Designing a minibinder against a TIGR02436 family protein

The target is a TIGR02436 family protein from the Parcubacteria group, and the sequence used here may be just one domain of it.

Target sequence: MSNIKLQISNQVQMSNDTKKQYNLGERTAKFGEEIIKFCRVFVKDVINVILIEQLVRSGTSIGANYMEADAAESKRDFIHKIGICKKEAKETTYWLRNEENNWTFWL

The site is almost entirely helical and mixes hydrophobic side chains with charged ones. Facing it is a 73-residue minibinder of three helices.

Starting binder: MPNKSTFKVLLLFAKALVLFFSNDGSEPAVDILDYLEDIFKNKDGEISEEKLEEIEELLEELEEEEKKKKKKK

In silico complex, binder last:
């Protein structure tokens, strides 16, 4: 039982000691780039175009709103922008979920 | 063509971001993001389905802990 779950938990603990220095702005921007790359390979039919638009918008909005939060001039504005980041990330999970829809099975 | 593993990596990444933003910089979420980013950097073919399942289970556990905290308040 001291296996992979425990190893991940231990790695998480040690990594967190240095994670305060990571730039989440760059990481969320890269996520948006990966979303765009992922969407470029889809067949463009009527349904996929709609899904691609939603996924790209929500996926790239995470980084855009995080950059606005990073530039916030007040704590209230920061918290508000972080809330938008969370909302967009949740929406992105909705568009990405692995269900039997066109873009999971028609590529 | 994108494959199911790429779909799953992006999904887990988004879920880790949700956890991060829900928990004011959740350290476990950041470490999960690091691991998923390595998949994009180092390999384009050999994604371990077992590892992705473990990450998904860990995210589910962390999400349940978050819900319990909110209910206690």

All structures and binding effects here are computed predictions, not measurements. Each design mutates the current lead, the best binder so far, which at first is the starting sequence.

What does F40I do to binding? Nothing notable is predicted, so the lead stands. In the binder's second helix, isoleucine rests against target E34 just as phenylalanine does, suggesting that this contact needs no aromatic ring.

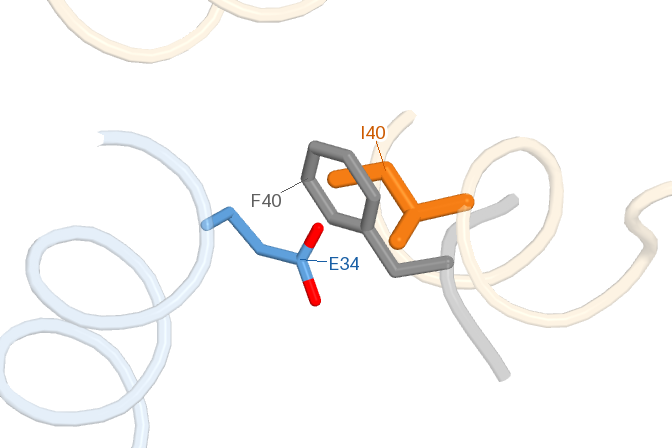
F40I beside target E34, with the old side chain gray, the new one orange and the target blue. Here and below, any dashes link polar atoms that lie close in one sampled model; a bond that most other predictions lack is treated as absent in the text.

Should we worry that L33M might harm binding? No, predicted binding holds steady, and the lead is unchanged. Leucine and methionine, both hydrophobic, only graze target R27 from the second helix. Binder F20 and V30 pick up contact with target Y22, to no evident benefit.

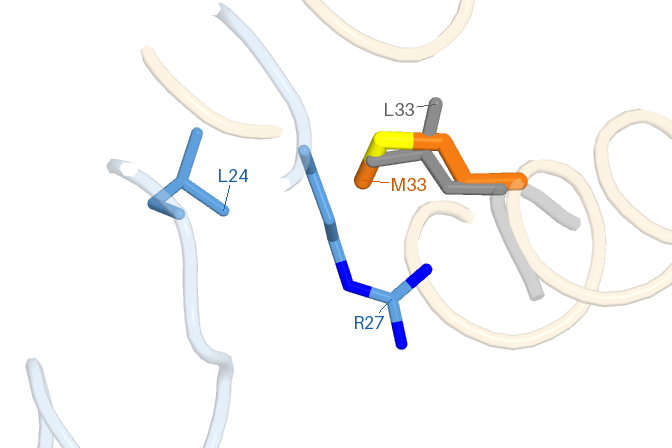
L33M with target L24 and R27.

Does G25P leave the target bound more firmly than the current lead does? No, just as firmly in the model, so glycine stays. Proline stiffens a backbone, but neither residue keeps hold of the target from this binder loop. A new contact between binder V18 and target K86 makes no apparent difference.

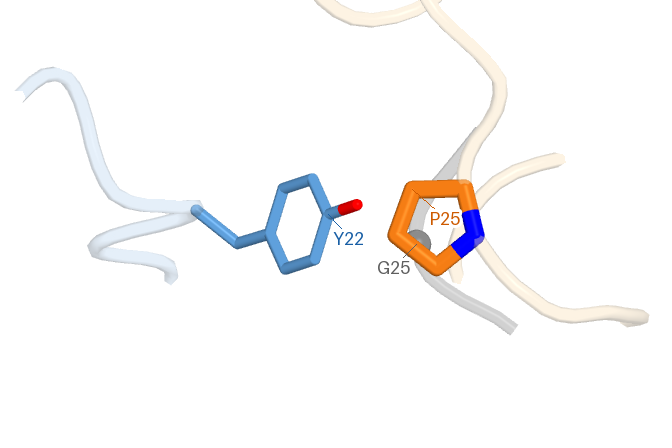
G25P with target Y22.

Would F20V make this binder better or worse? Neither, by prediction, and it is set aside. The smaller valine still reaches target L24 from the first helix, so a modest hydrophobic group seems enough. Elsewhere, binder V18 gains target K86 while binder F7 loses target W103.

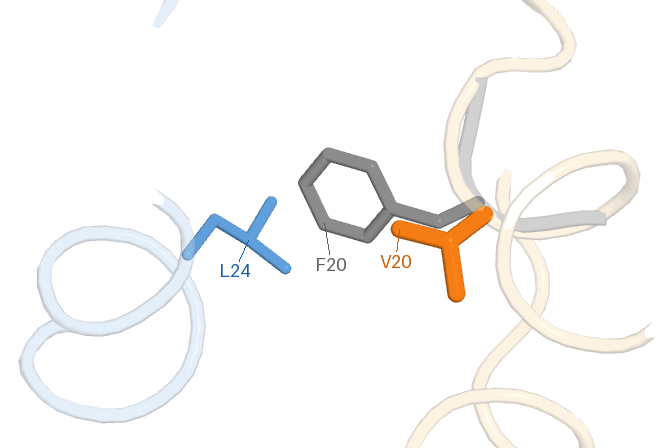
F20V with target L24.

Would E37K/L58F count as affinity maturation? No, computed affinity stays flat, and the lead remains. In the second helix, binder E37 forms a salt bridge with target R27, whereas lysine puts a positive charge beside that arginine and leans on target K30. In the third helix, F58 reaches target K5 and I8, which leucine does not. A loss and a gain may be cancelling, though neither mutation is tested alone.

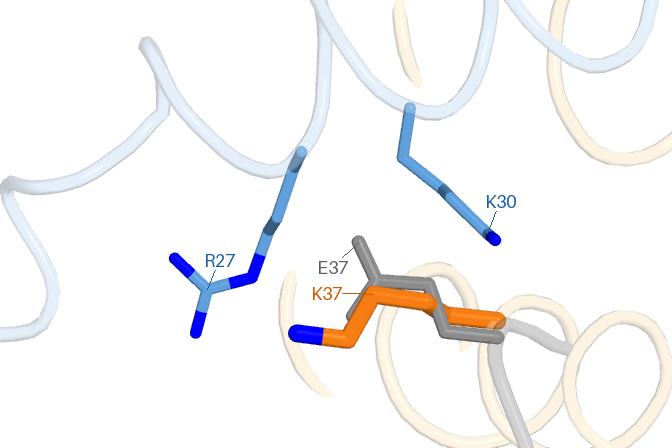
E37K with target R27 and K30.

What does L17W/V30Q/F40Y do to binding? Predicted binding is about the same, so none is kept. In the first helix, binder L17 sits against target T28, F31 and I62; tryptophan keeps the first two and trades I62 for L24 and R27. Binder Q30 loses valine's faint contact with target R27, and Y40 adds a hydrogen bond to target E34. The site appears to accept a larger hydrophobic group at 17, at least in this company.

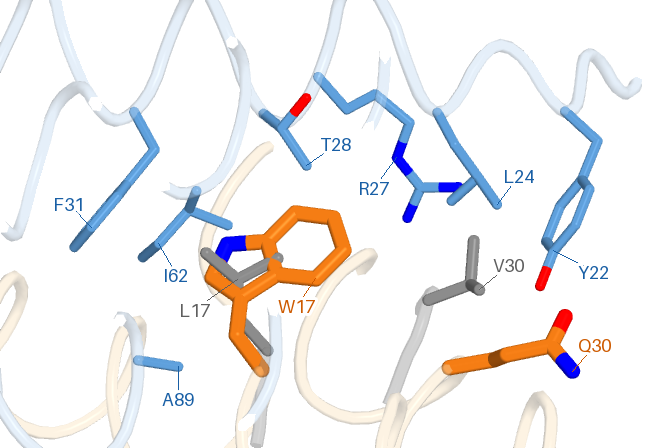
L17W and V30Q amid target residues including L24, R27, T28, F31 and I62.

Is V30F/L33F cause for concern? Yes, binding is predicted to worsen, and we keep the lead. Both original side chains merely brush target R27, while binder F30 now meets target Y22 and F33 meets target L24 and R27. Added contact does not explain a decline, though two large rings on the second helix may crowd this edge of the site.

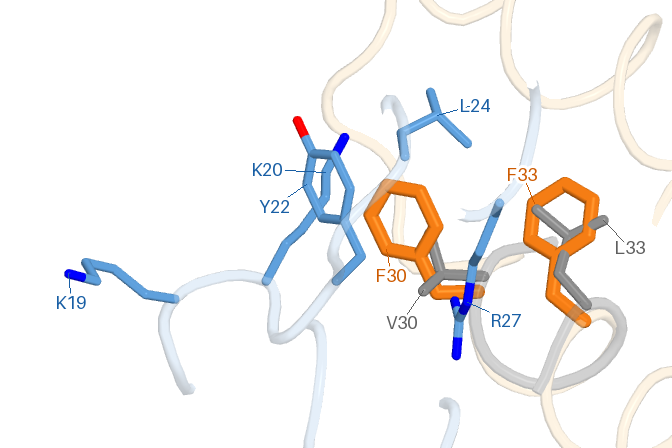
V30F and L33F near target Y22, L24 and R27.

Does N3I hold the target more firmly than the current lead? Yes, more firmly in the prediction, and it becomes the lead. Asparagine, at the start of the binder's first helix, has no lasting contact, but isoleucine lies against target F38 and L107. The binder also settles differently: its V18 gains target K86, its F20 and V30 gain target Y22, and its L10 leaves target E34. The likely benefit is that a nonpolar side chain now covers a nonpolar patch.

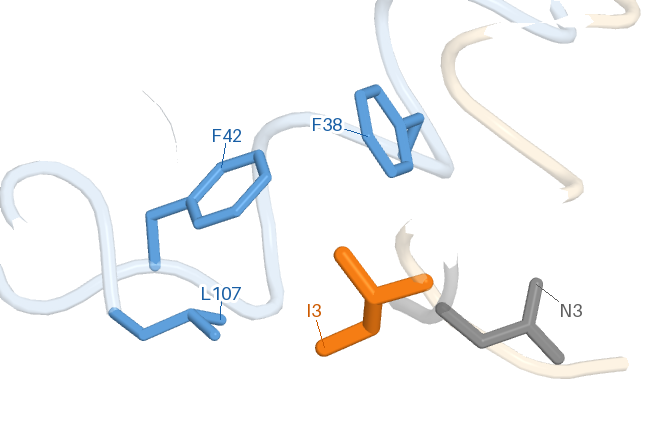
N3I with target F38, F42 and L107.

Would N23S/F40I/K73Q tighten the binder's hold on the target or loosen it? Tighten it, the model predicts, and all three join the lead. Binder position 23, at the end of the first helix, and the terminal position 73 stay clear of the target before and after, while position 40 still meets target E34. Binder A14 gains target T93, but V18 loses target K86 and binder K43 approaches the like-charged target K37. These contacts offer no clear explanation, and F40I alone was neutral earlier.

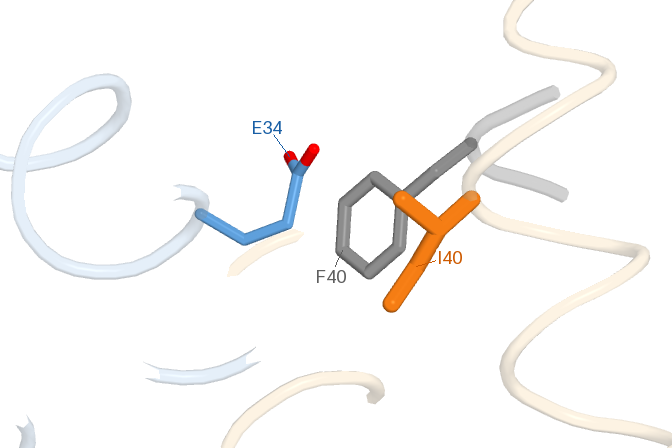
F40I with target E34.

Does I3T/D24P/P28E mature affinity? No, it erodes predicted affinity and is dropped. Binder I3 contacts target F38 and F42 in the current lead, whereas threonine only skims target W106. Loop residue P24 loses aspartate's slight contact with target Q11, and position 28 in the second helix remains unengaged. The binder moves, bringing its P2 onto target F38, V41 and W106 and taking its L10 off target I35. Losing the isoleucine is a plausible cause, but moving a proline could also disturb the backbone.

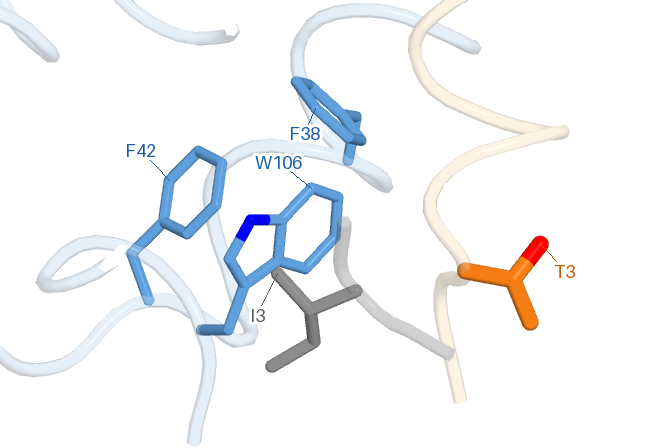
I3T with target F38, F42 and W106.

What does L11M do to binding? Little changes in the prediction, so leucine stays. Methionine, similar in size and greasiness, touches the same target T93 and L96 from the first helix. The binder repositions and its E37 loses some contact with target R27, without notable cost.

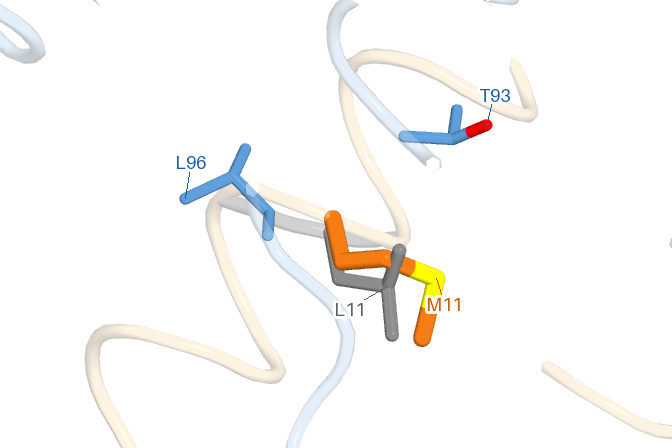
L11M with target T93 and L96.

Should we worry about L17E/V18A/D34L? Yes, predicted binding is far worse, and the design is discarded. Binder E17 gives up leucine's contacts with target T28, F31 and I62 for a salt bridge to target R27. A18 still meets target A89 and K90, with less bulk than valine. In the second helix, L34 exchanges aspartate's salt bridge to target R27 for contact with target Y22. As the binder shifts, its F21 loses target Y66. A charge in a hydrophobic seat and a nonpolar group in a salt bridge's place both look costly, but their shares cannot be separated.

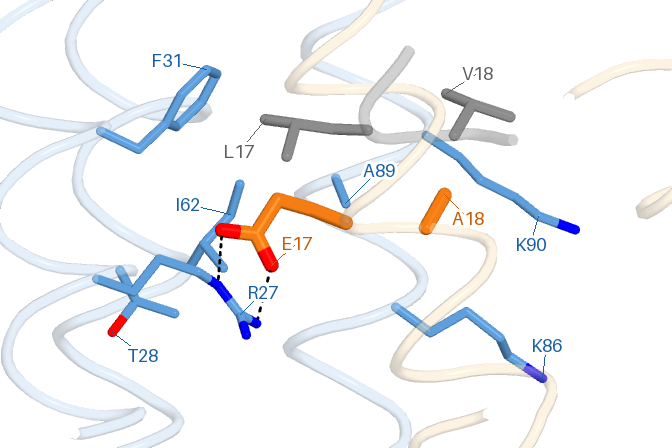
L17E and V18A with target R27, T28, F31, I62, A89 and K90.

Does L33M/K68A grip the target more firmly than the current lead? No, about equally in the model, and the lead holds. Binder position 33 again hardly reaches target R27, and position 68 in the third helix is out of contact with either side chain. Binder A14 loses target T93 with no obvious penalty.

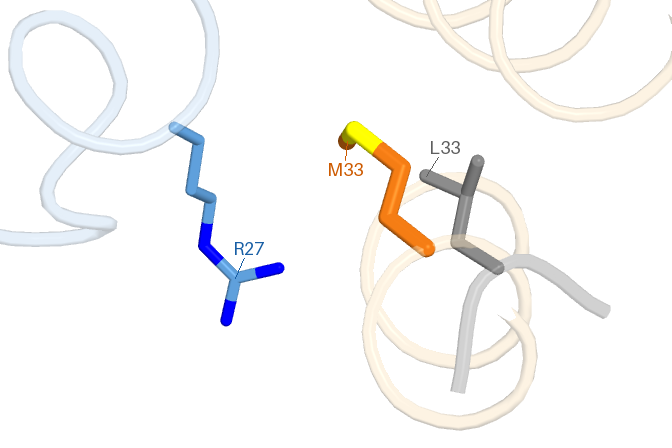
L33M with target R27.

Would F13Y/K15A make the binder better or worse? Neither, as computed, so it is not adopted. In the first helix, tyrosine preserves phenylalanine's ring contact with target F31. Alanine at 15 nearly loses lysine's contact with target T93, and binder A14 lets go of it too, so that threonine seems a minor anchor.

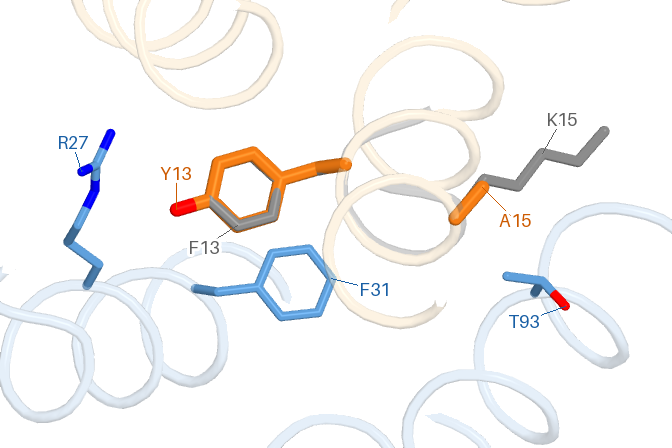
F13Y and K15A with target R27, F31 and T93.

Is L11T/K72A an affinity-maturing change? Yes, predicted affinity improves, and this becomes the lead. Binder T11 makes only glancing contact with target T93 and L96, where leucine sits firmly, and position 72 in the third helix touches nothing on the target either way. In the new placement, binder I3 and K4 gain target W103 and V18 regains target K86, while A14 leaves target T92 and T93. A smaller residue at 11 may let the helix settle more favorably, although K72A could contribute.

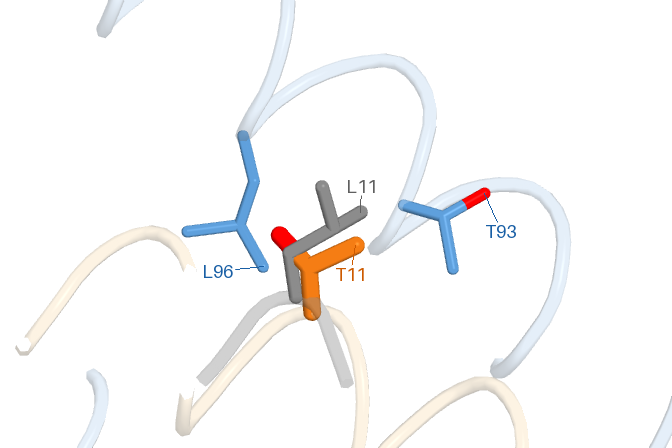
L11T with target T93 and L96.

What does I3Y do to binding? It weakens predicted binding, so isoleucine stays. Binder I3 now nestles among target F38, V41 and W103. Tyrosine keeps the last two but loses F38, and binder K4 loses W103. This spot seems to suit a branched aliphatic side chain better than a long ring with a polar tip.

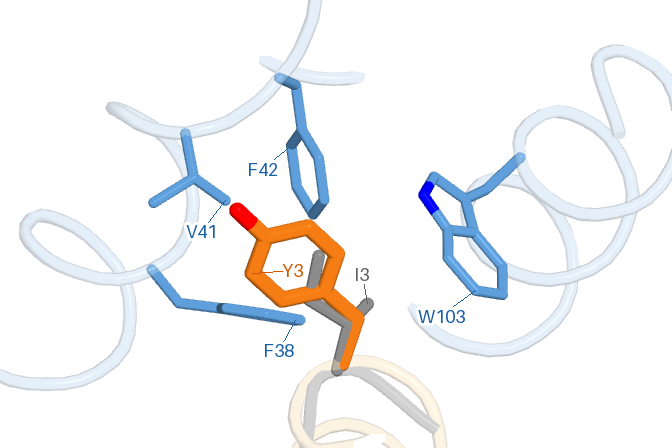
I3Y with target F38, V41, F42 and W103.

Might T6K/G25P harm binding? Yes, the prediction is worse, and the lead stands. In the first helix, binder K6 retains threonine's contact with target F38 and adds a salt bridge to target E34. Loop residue P25 meets target M14, where glycine brushes target K19 and Y22. The binder slides, with its I3 losing target V41 and its L10 losing target I35, which may outweigh the new salt bridge. G25P alone was neutral on the starting binder, which casts suspicion on T6K without settling the matter.

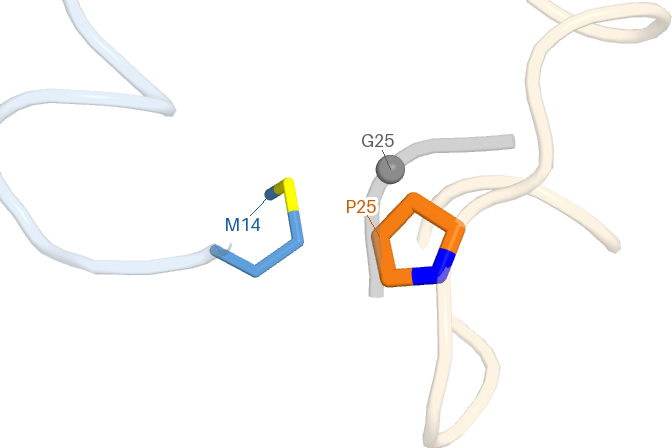
G25P with target M14.

The best design overall carries N3I/L11T/N23S/F40I/K72A/K73Q. It is predicted to bind far better than the start, with a confidently modelled interface.

Final binder: MPIKSTFKVLTLFAKALVLFFSSDGSEPAVDILDYLEDIIKNKDGEISEEKLEEIEELLEELEEEEKKKKKAQ

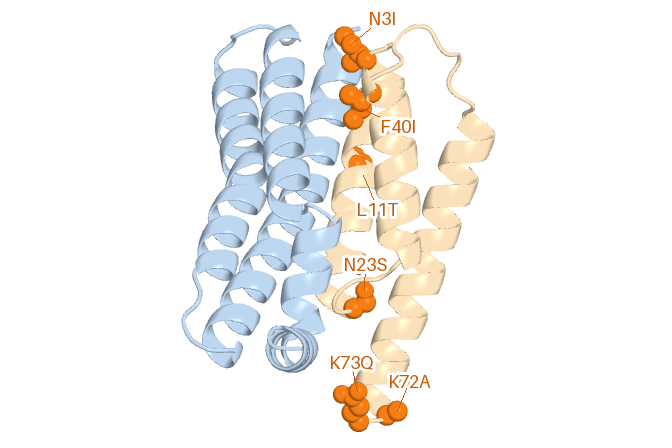
The final complex, with the target pale blue, the binder pale orange and the side chains that differ from the start as orange spheres.

So what does this target want? The predictions favor a hydrophobic stripe along the binder's first helix. Isoleucine at 3, against target F38, V41 and W103, has the clearest support. Binder F7 and L10 cover target F38 and L96, and binder F21 sits among target L24, I62, Y66, I82, C85 and K86, though none of these three is varied. Between them, the modelled interface suits an aromatic ring at binder position 13 and hydrophobic side chains at 17, 18 and 20, and it accommodates a small threonine at 11. On the second helix, acidic D34 and E37 pair with target R27, while position 40 is tolerant.

The predictions discourage polar or aromatic replacements at binder position 3 and paired large rings at 30 and 33. On evidence from combined mutations, they also warn against a charge at 17, removing the acid at 34, and lysine at 6 together with proline at 25. In these models, a new salt bridge does not appear to repay lost hydrophobic packing.